A helical minibinder against a peptidyl-prolyl cis-trans isomerase

Our target was a peptidyl-prolyl cis-trans isomerase, an enzyme that speeds rotation about the peptide bond preceding proline.

The target sequence: MITLHTNHGDITLELNHELAPITAENFVQYCKDGFYDNTLFHRVIDGFMIQGGGMTSGLREKPTRATIQNEANNGLSNAVGTIAMARTMEPHSASSQFFININNNTFLDFKSEDMNGWGYCVFGKVTEGMDVVNKIKGVSTGSMGMHQDVPLEEVIITGTTIAE

The starting binder, 85 residues long: GEKDIEELVDDFQYAAFLASMDGKTMEEKKEFLREQKDKLKKIYEKIKEDNEEEYLETIYFFGKILFALKKDEEVEKLLEEIKNN

This is the structural model for those sequences.
Amino acid sequence: MITLHTNHGDITLELNHELAPITAENFVQYCKDGFYDNTLFHRVIDGFMIQGGGMTSGLREKPTRATIQNEANNGLSNAVGTIAMARTMEPHSASSQFFININNNTFLDFKSEDMNGWGYCVFGKVTEGMDVVNKIKGVSTGSMGMHQDVPLEEVIITGTTIAE
Amino acid sequence: GEKDIEELVDDFQYAAFLASMDGKTMEEKKEFLREQKDKLKKIYEKIKEDNEEEYLETIYFFGKILFALKKDEEVEKLLEEIKNN
């Protein structure tokens, strides 16, 4: 169990080490490093997802560990309340950034092992704090430089807690 | 052989989300966005022809995500037509 402490409240996650072992361990390691401390939910789209875990105040990117292999072919769906890895257009490019689905985004699910079919790897789910997620999804957003859908008042992960 | 409307909409949603991800060059983004504009037009025409109005909200929502990436006047007009339908 991992808890993300935010300035809007706590979000508690259960990770799927069985079906997404590389991805879940990668996320746990970033938590152990304190990497997510003072990072933002920097991209918020109501009706879709909230994304964070890579940028600090002022949208400054943090240097990451190596990228990981995409495990999206694990049978887990991008259902509401699930957590999945963000990435570039390259299928095997996830590192630290993640998003929480606030809708059933099945169009993001694995279809085939090609550029357009890999999808996005679900590796866990919210078990407590969906009310916090629902508060975050509704914050006012705007453009900041080249970034879209940026909360006008920063949504900050103040720390993480790993339990058992 | 032909993709049905559900498959076309799924492909559009995926492409709209992928377009917003880091890793594309400026030139790749321009070409990609032009392609998605064409897809949006074709999907809207097919929705009208086949009376599949349940997809209008979905393509409007994801069309707005594309519009935020590049404020294209043709996309804006198309989104307004979709909203008023």

The site on the target combined hydrophobic side chains, including I45, F48, M49, M89, F99, F107 and L108, with polar groups from R43, Q51, R87 and Y120. The binder faced it with its first and third helices. Every structure and every change in binding I describe came from computer prediction, with nothing measured at the bench. Each variant was built on the best design so far and compared with it.

We began with three replacements together: D10S, F17Y and F61A. In the binder's first helix, D10 had grazed the target's F107, while F17 lay against F48, M49, F99, L108 and Y120. In the third helix, F61 had rested on the target's I45 and F48. The predicted effect on binding was strongly unfavorable, and no reliable pose emerged. A hydroxyl in greasy surroundings or the loss of a ring could each have been costly, but the replacements could not be judged separately.

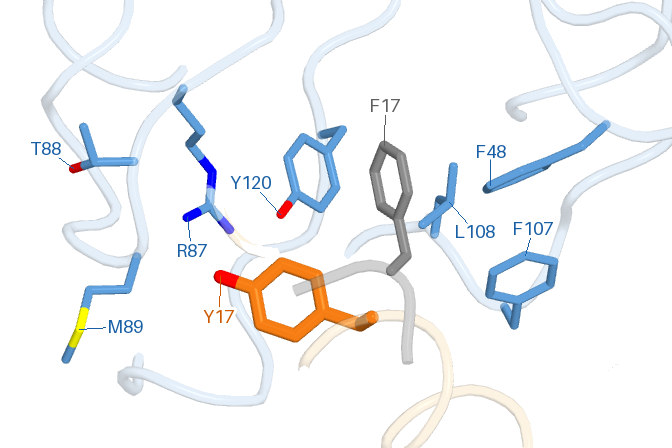
F17Y laid onto the earlier pose, with the old side chain gray, the new one orange, and target residues including F48, L108 and Y120 blue. These views use one predicted model apiece and draw its polar contacts as dashes; the text counts only contacts that most of the models share.

Next came M21L in the first helix, where methionine had lightly brushed the target's R43, Q51, R87 and Y120. With this replacement, predicted affinity fell steeply, and the binder had no convincing placement. Leucine is branched and cannot hydrogen bond through its side chain, so it may have fitted this polar corner less easily than flexible methionine.

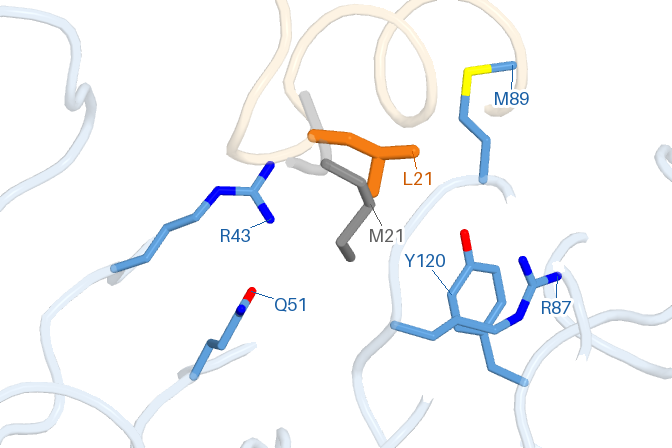
M21L with the target's R43, Q51, R87, M89 and Y120.

F62L changed a third-helix residue that had leaned on the target's F48 and F107. The computed verdict was highly detrimental, with no dependable pose. Leucine kept the hydrophobic character, so I suspect that spanning two target rings took the reach and flat face of phenylalanine.

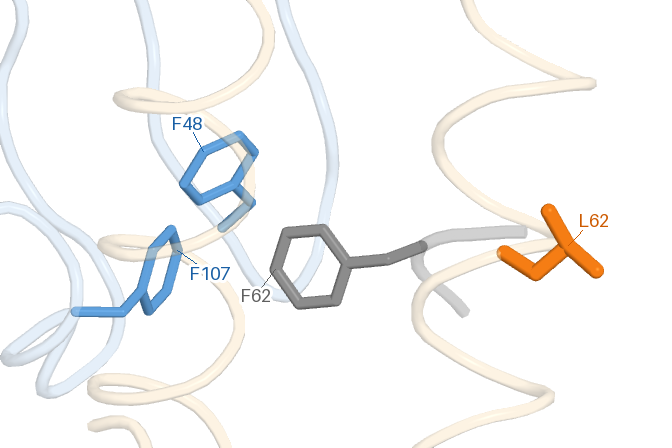
F62L laid onto the earlier pose, beside the target's F48 and F107.

We then looked at F17I, replacing the ring that sat among the target's F48, M49, F99, L108 and Y120. The prediction called for greatly reduced binding and left the pose uncertain. Isoleucine is shorter and branches near the backbone, and it probably could not fill the same space.

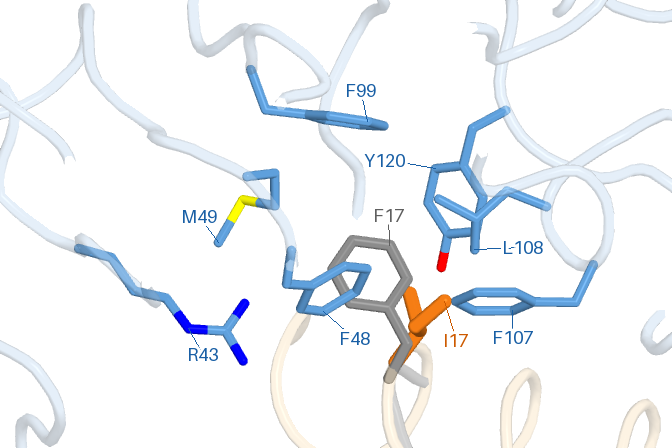
F17I laid onto the earlier pose, among target residues including F48, M49, F99 and L108.

F32L lay in the binder's second helix, where the phenylalanine had made no lasting contact with the target. Computationally, this variant bound far less well than the best design so far, and it lacked a trustworthy pose. The interface contacts did not explain that, though a change in the binder's own packing was possible.

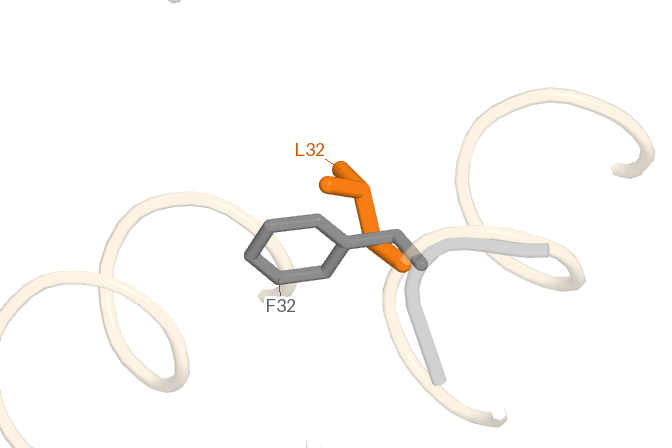
F32L laid onto the earlier pose, with no target residue near enough to draw.

Another variant combined E28I, F61P and A68I. The binder's E28, in the second helix, had no regular partner on the target. In the third helix, F61 had covered the target's I45 and F48, and A68 had just reached Q148. The modelled effect was very unfavorable, and no clear pose formed. Proline tends to disrupt helices, which made it a suspect, but it was not tested alone.

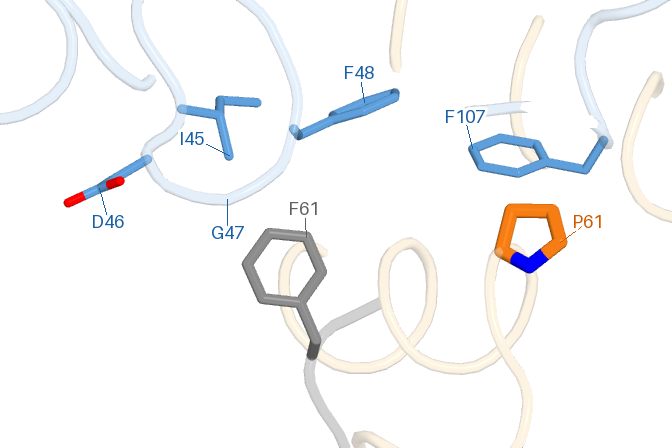
F61P laid onto the earlier pose, near the target's I45, D46, G47 and F48.

F61Y added a hydroxyl to the binder ring that rested on the target's I45 and F48. Here, expected affinity dropped sharply, and the binder could not be placed with confidence. Perhaps there was no room for a longer side chain, or no partner for its polar tip.

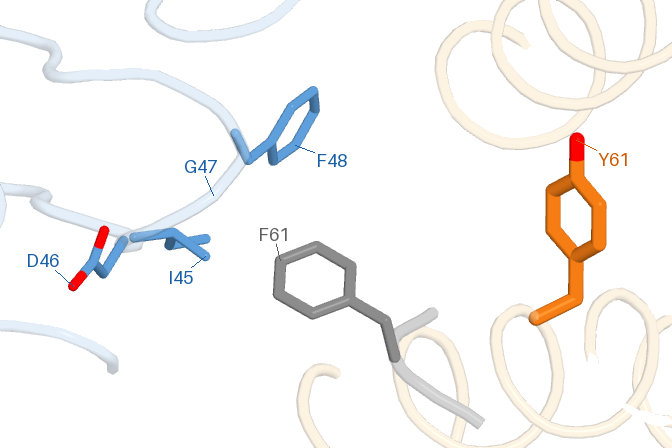
F61Y laid onto the earlier pose, with the target's I45, D46, G47 and F48.

F17L returned us to the binder residue surrounded by the target's F48, M49, F99, L108 and Y120. The replacement was judged severely detrimental in the calculation, which gave no firm pose. Leucine suits helices better than isoleucine does, so their shared outcome suggested that the pocket needed the size and shape of the ring.

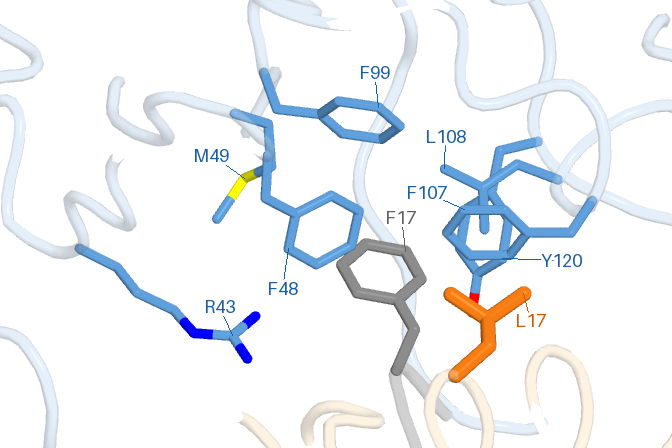
F17L laid onto the earlier pose, facing target residues including F48, F99, L108 and Y120.

With F17D, the same ring, in contact with the same target pocket, gave way to a short acid. The predicted call was much weaker binding, without a credible pose. Aspartate would probably have left a cavity while burying a charge among hydrophobic groups.

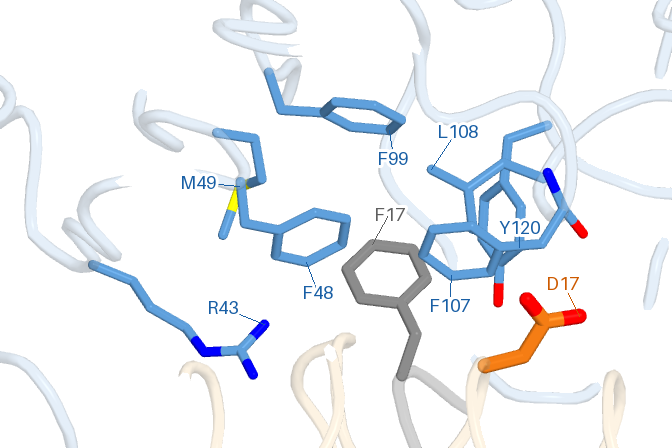
F17D with target residues including R43, F48, M49 and F99.

We next combined M21Q, F32L and E52K. The binder's M21 had skimmed the target's R43, Q51, R87 and Y120, while F32 and the loop residue E52 had no sustained target contacts. In the model, this variant bound better than the starting binder, and it became the best design so far, with all three replacements carried forward.

The new Q21 hydrogen bonded to the target's Q51, while L32 and K52 still had no steady partners. A flexible amide plausibly suited that polar corner better than methionine or leucine, although no variant isolated it. Notice that F32L had fared badly alone, so its effect apparently depended on its company.

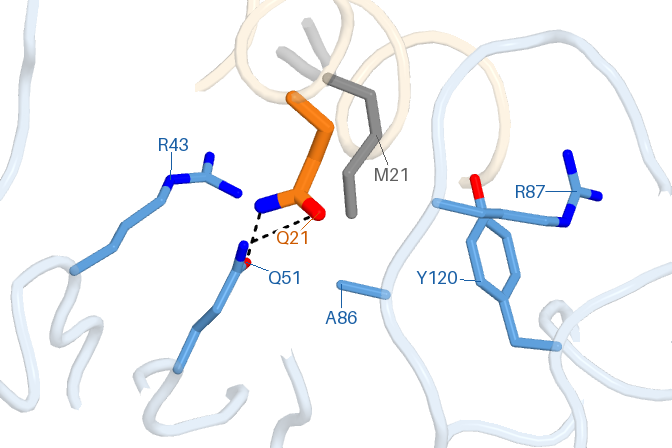
M21Q with the target's R43, Q51, A86, R87 and Y120.

Y44Q altered the binder's second helix, at a tyrosine with no consistent target contact. Its predicted effect was heavily unfavorable, and the pose became unreliable. The contacts offered no explanation, but the tyrosine may have helped hold the binder's helices together.

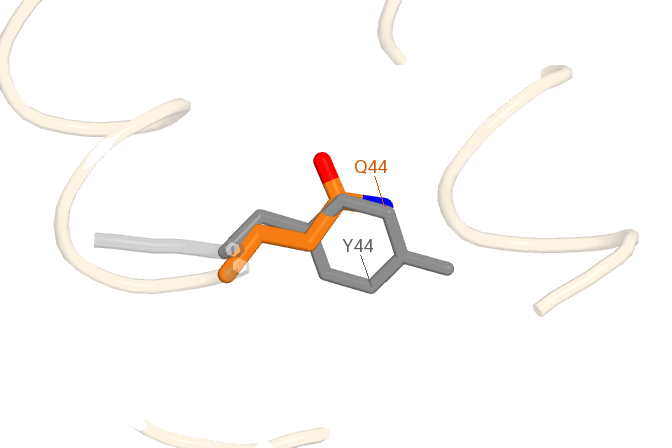
Y44Q laid onto the earlier pose, with no target residue within drawing range.

Then came F61L, at a binder ring that by now touched the target's I45, G47 and F48. With leucine there, predicted affinity climbed, and this variant became the best design so far. L61 kept only the contact with G47. Elsewhere, the binder's Q21 picked up the target's T88, and F17 lost touch with M49. Fewer contacts at position 61 hardly explained a gain. A compact, nonpolar, helix-friendly residue may have let the binder settle more comfortably, which would also fit the result with the larger tyrosine.

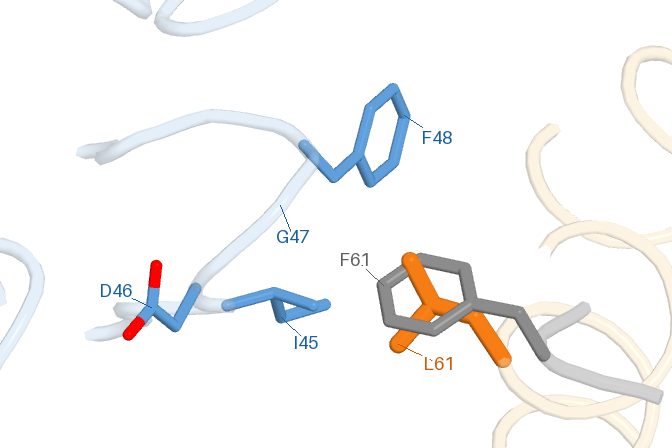
F61L beside the target's I45, D46, G47 and F48.

F17H, S20Q and F62A were tried together. The binder's F17 had nestled against the target's F48, F99, L108 and Y120, S20 had hydrogen bonded to R43, and F62 had contacted F48 and F107. The computed verdict was deeply detrimental, and no pose could be trusted. Two hydrophobic rings and a small polar side chain had changed at once, so the blame could not be assigned.

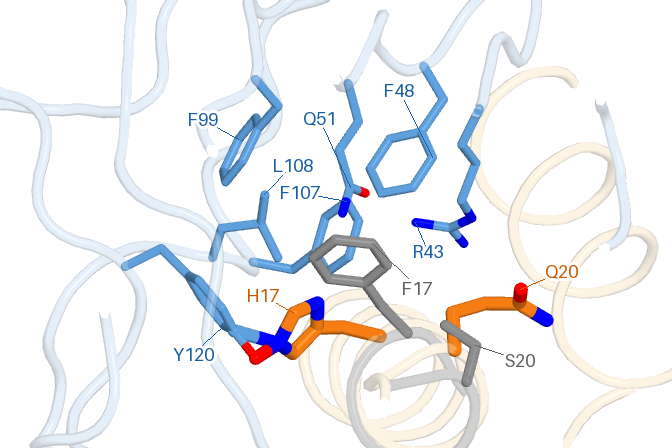
F17H and S20Q with target residues including R43, F48, Q51 and F99.

We also looked at D10H, where the binder's aspartate now sat against the target's F107. It was predicted to reduce binding greatly, and it yielded no settled pose. Histidine might have been too bulky there, or the negative charge might have mattered, but that single contact could not tell us which.

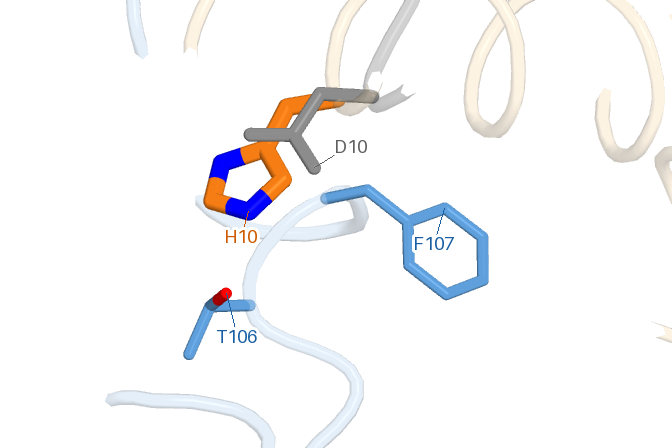
D10H next to the target's T106 and F107.

L18N changed a first-helix leucine that had lain against the target's M89. Computationally, the binder carrying it compared favorably with the best design so far, and the replacement was kept. N18 held on to M89 and added hydrogen bonds to the target's R87 and Y120, so a small amide probably used polar partners that leucine could not.

Nearby, the binder's F17 regained M49, Q21 showed its hydrogen bond to Q51 again, and D22 met M89 while no longer lying close to the like-charged E61 of the target. The contacts of the binder's Q21 with T88 and L61 with G47 disappeared.

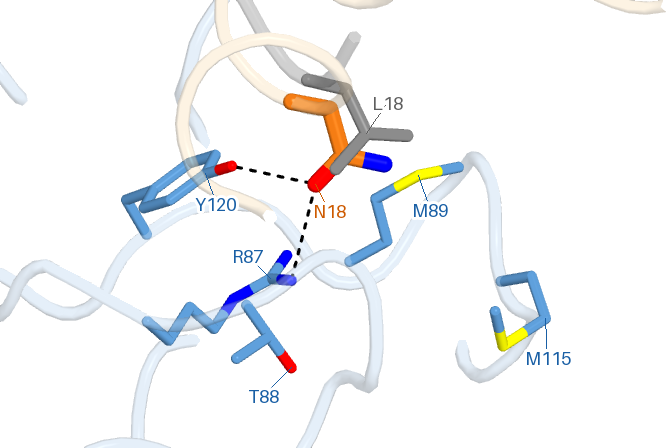
L18N with the target's R87, T88, M89, M115 and Y120.

The best design overall carried L18N, M21Q, F32L, E52K and F61L. It was predicted to bind far better than the starting binder, with a confidently modelled interface.

Its sequence: GEKDIEELVDDFQYAAFNASQDGKTMEEKKELLREQKDKLKKIYEKIKEDNKEEYLETIYLFGKILFALKKDEEVEKLLEEIKNN

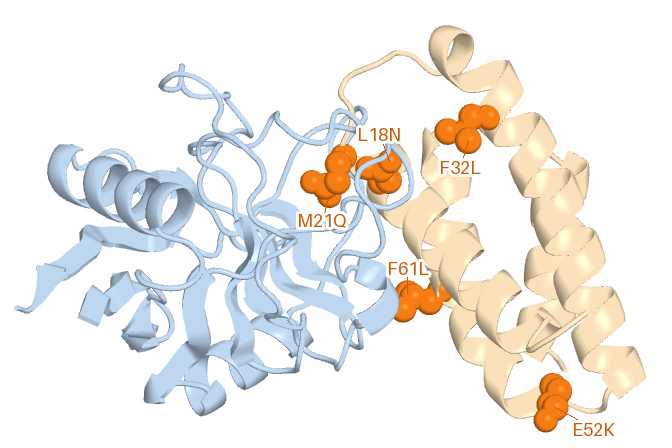
The whole final complex, with the target pale blue, the binder pale orange, and side chains that differ from the start as orange spheres.

So what did this target want? The predictions favored phenylalanine at binder position 17, filling the pocket of F48, M49, F99, L108 and Y120, and at position 62, spanning F48 and F107. Beside them, the binder's L61 and I65 covered the target's I45. Y14, never varied, lay against L108 and Y120 and hydrogen bonded to R87 and the backbone of G119.

Around that core, the favored design placed small or flexible polar side chains: N18 toward the target's R87 and Y120, S20 toward R43, and Q21 toward Q51. The binder's D10 and Q13 rested on F107, and D11 formed a salt bridge with K111.

The predictions argued against aliphatic or acidic residues at binder position 17, leucine at 21 or 62, tyrosine at 61 and histidine at 10. They also favored caution with aromatic residues away from the interface, such as the binder's Y44, where a replacement could be costly without removing any direct contact.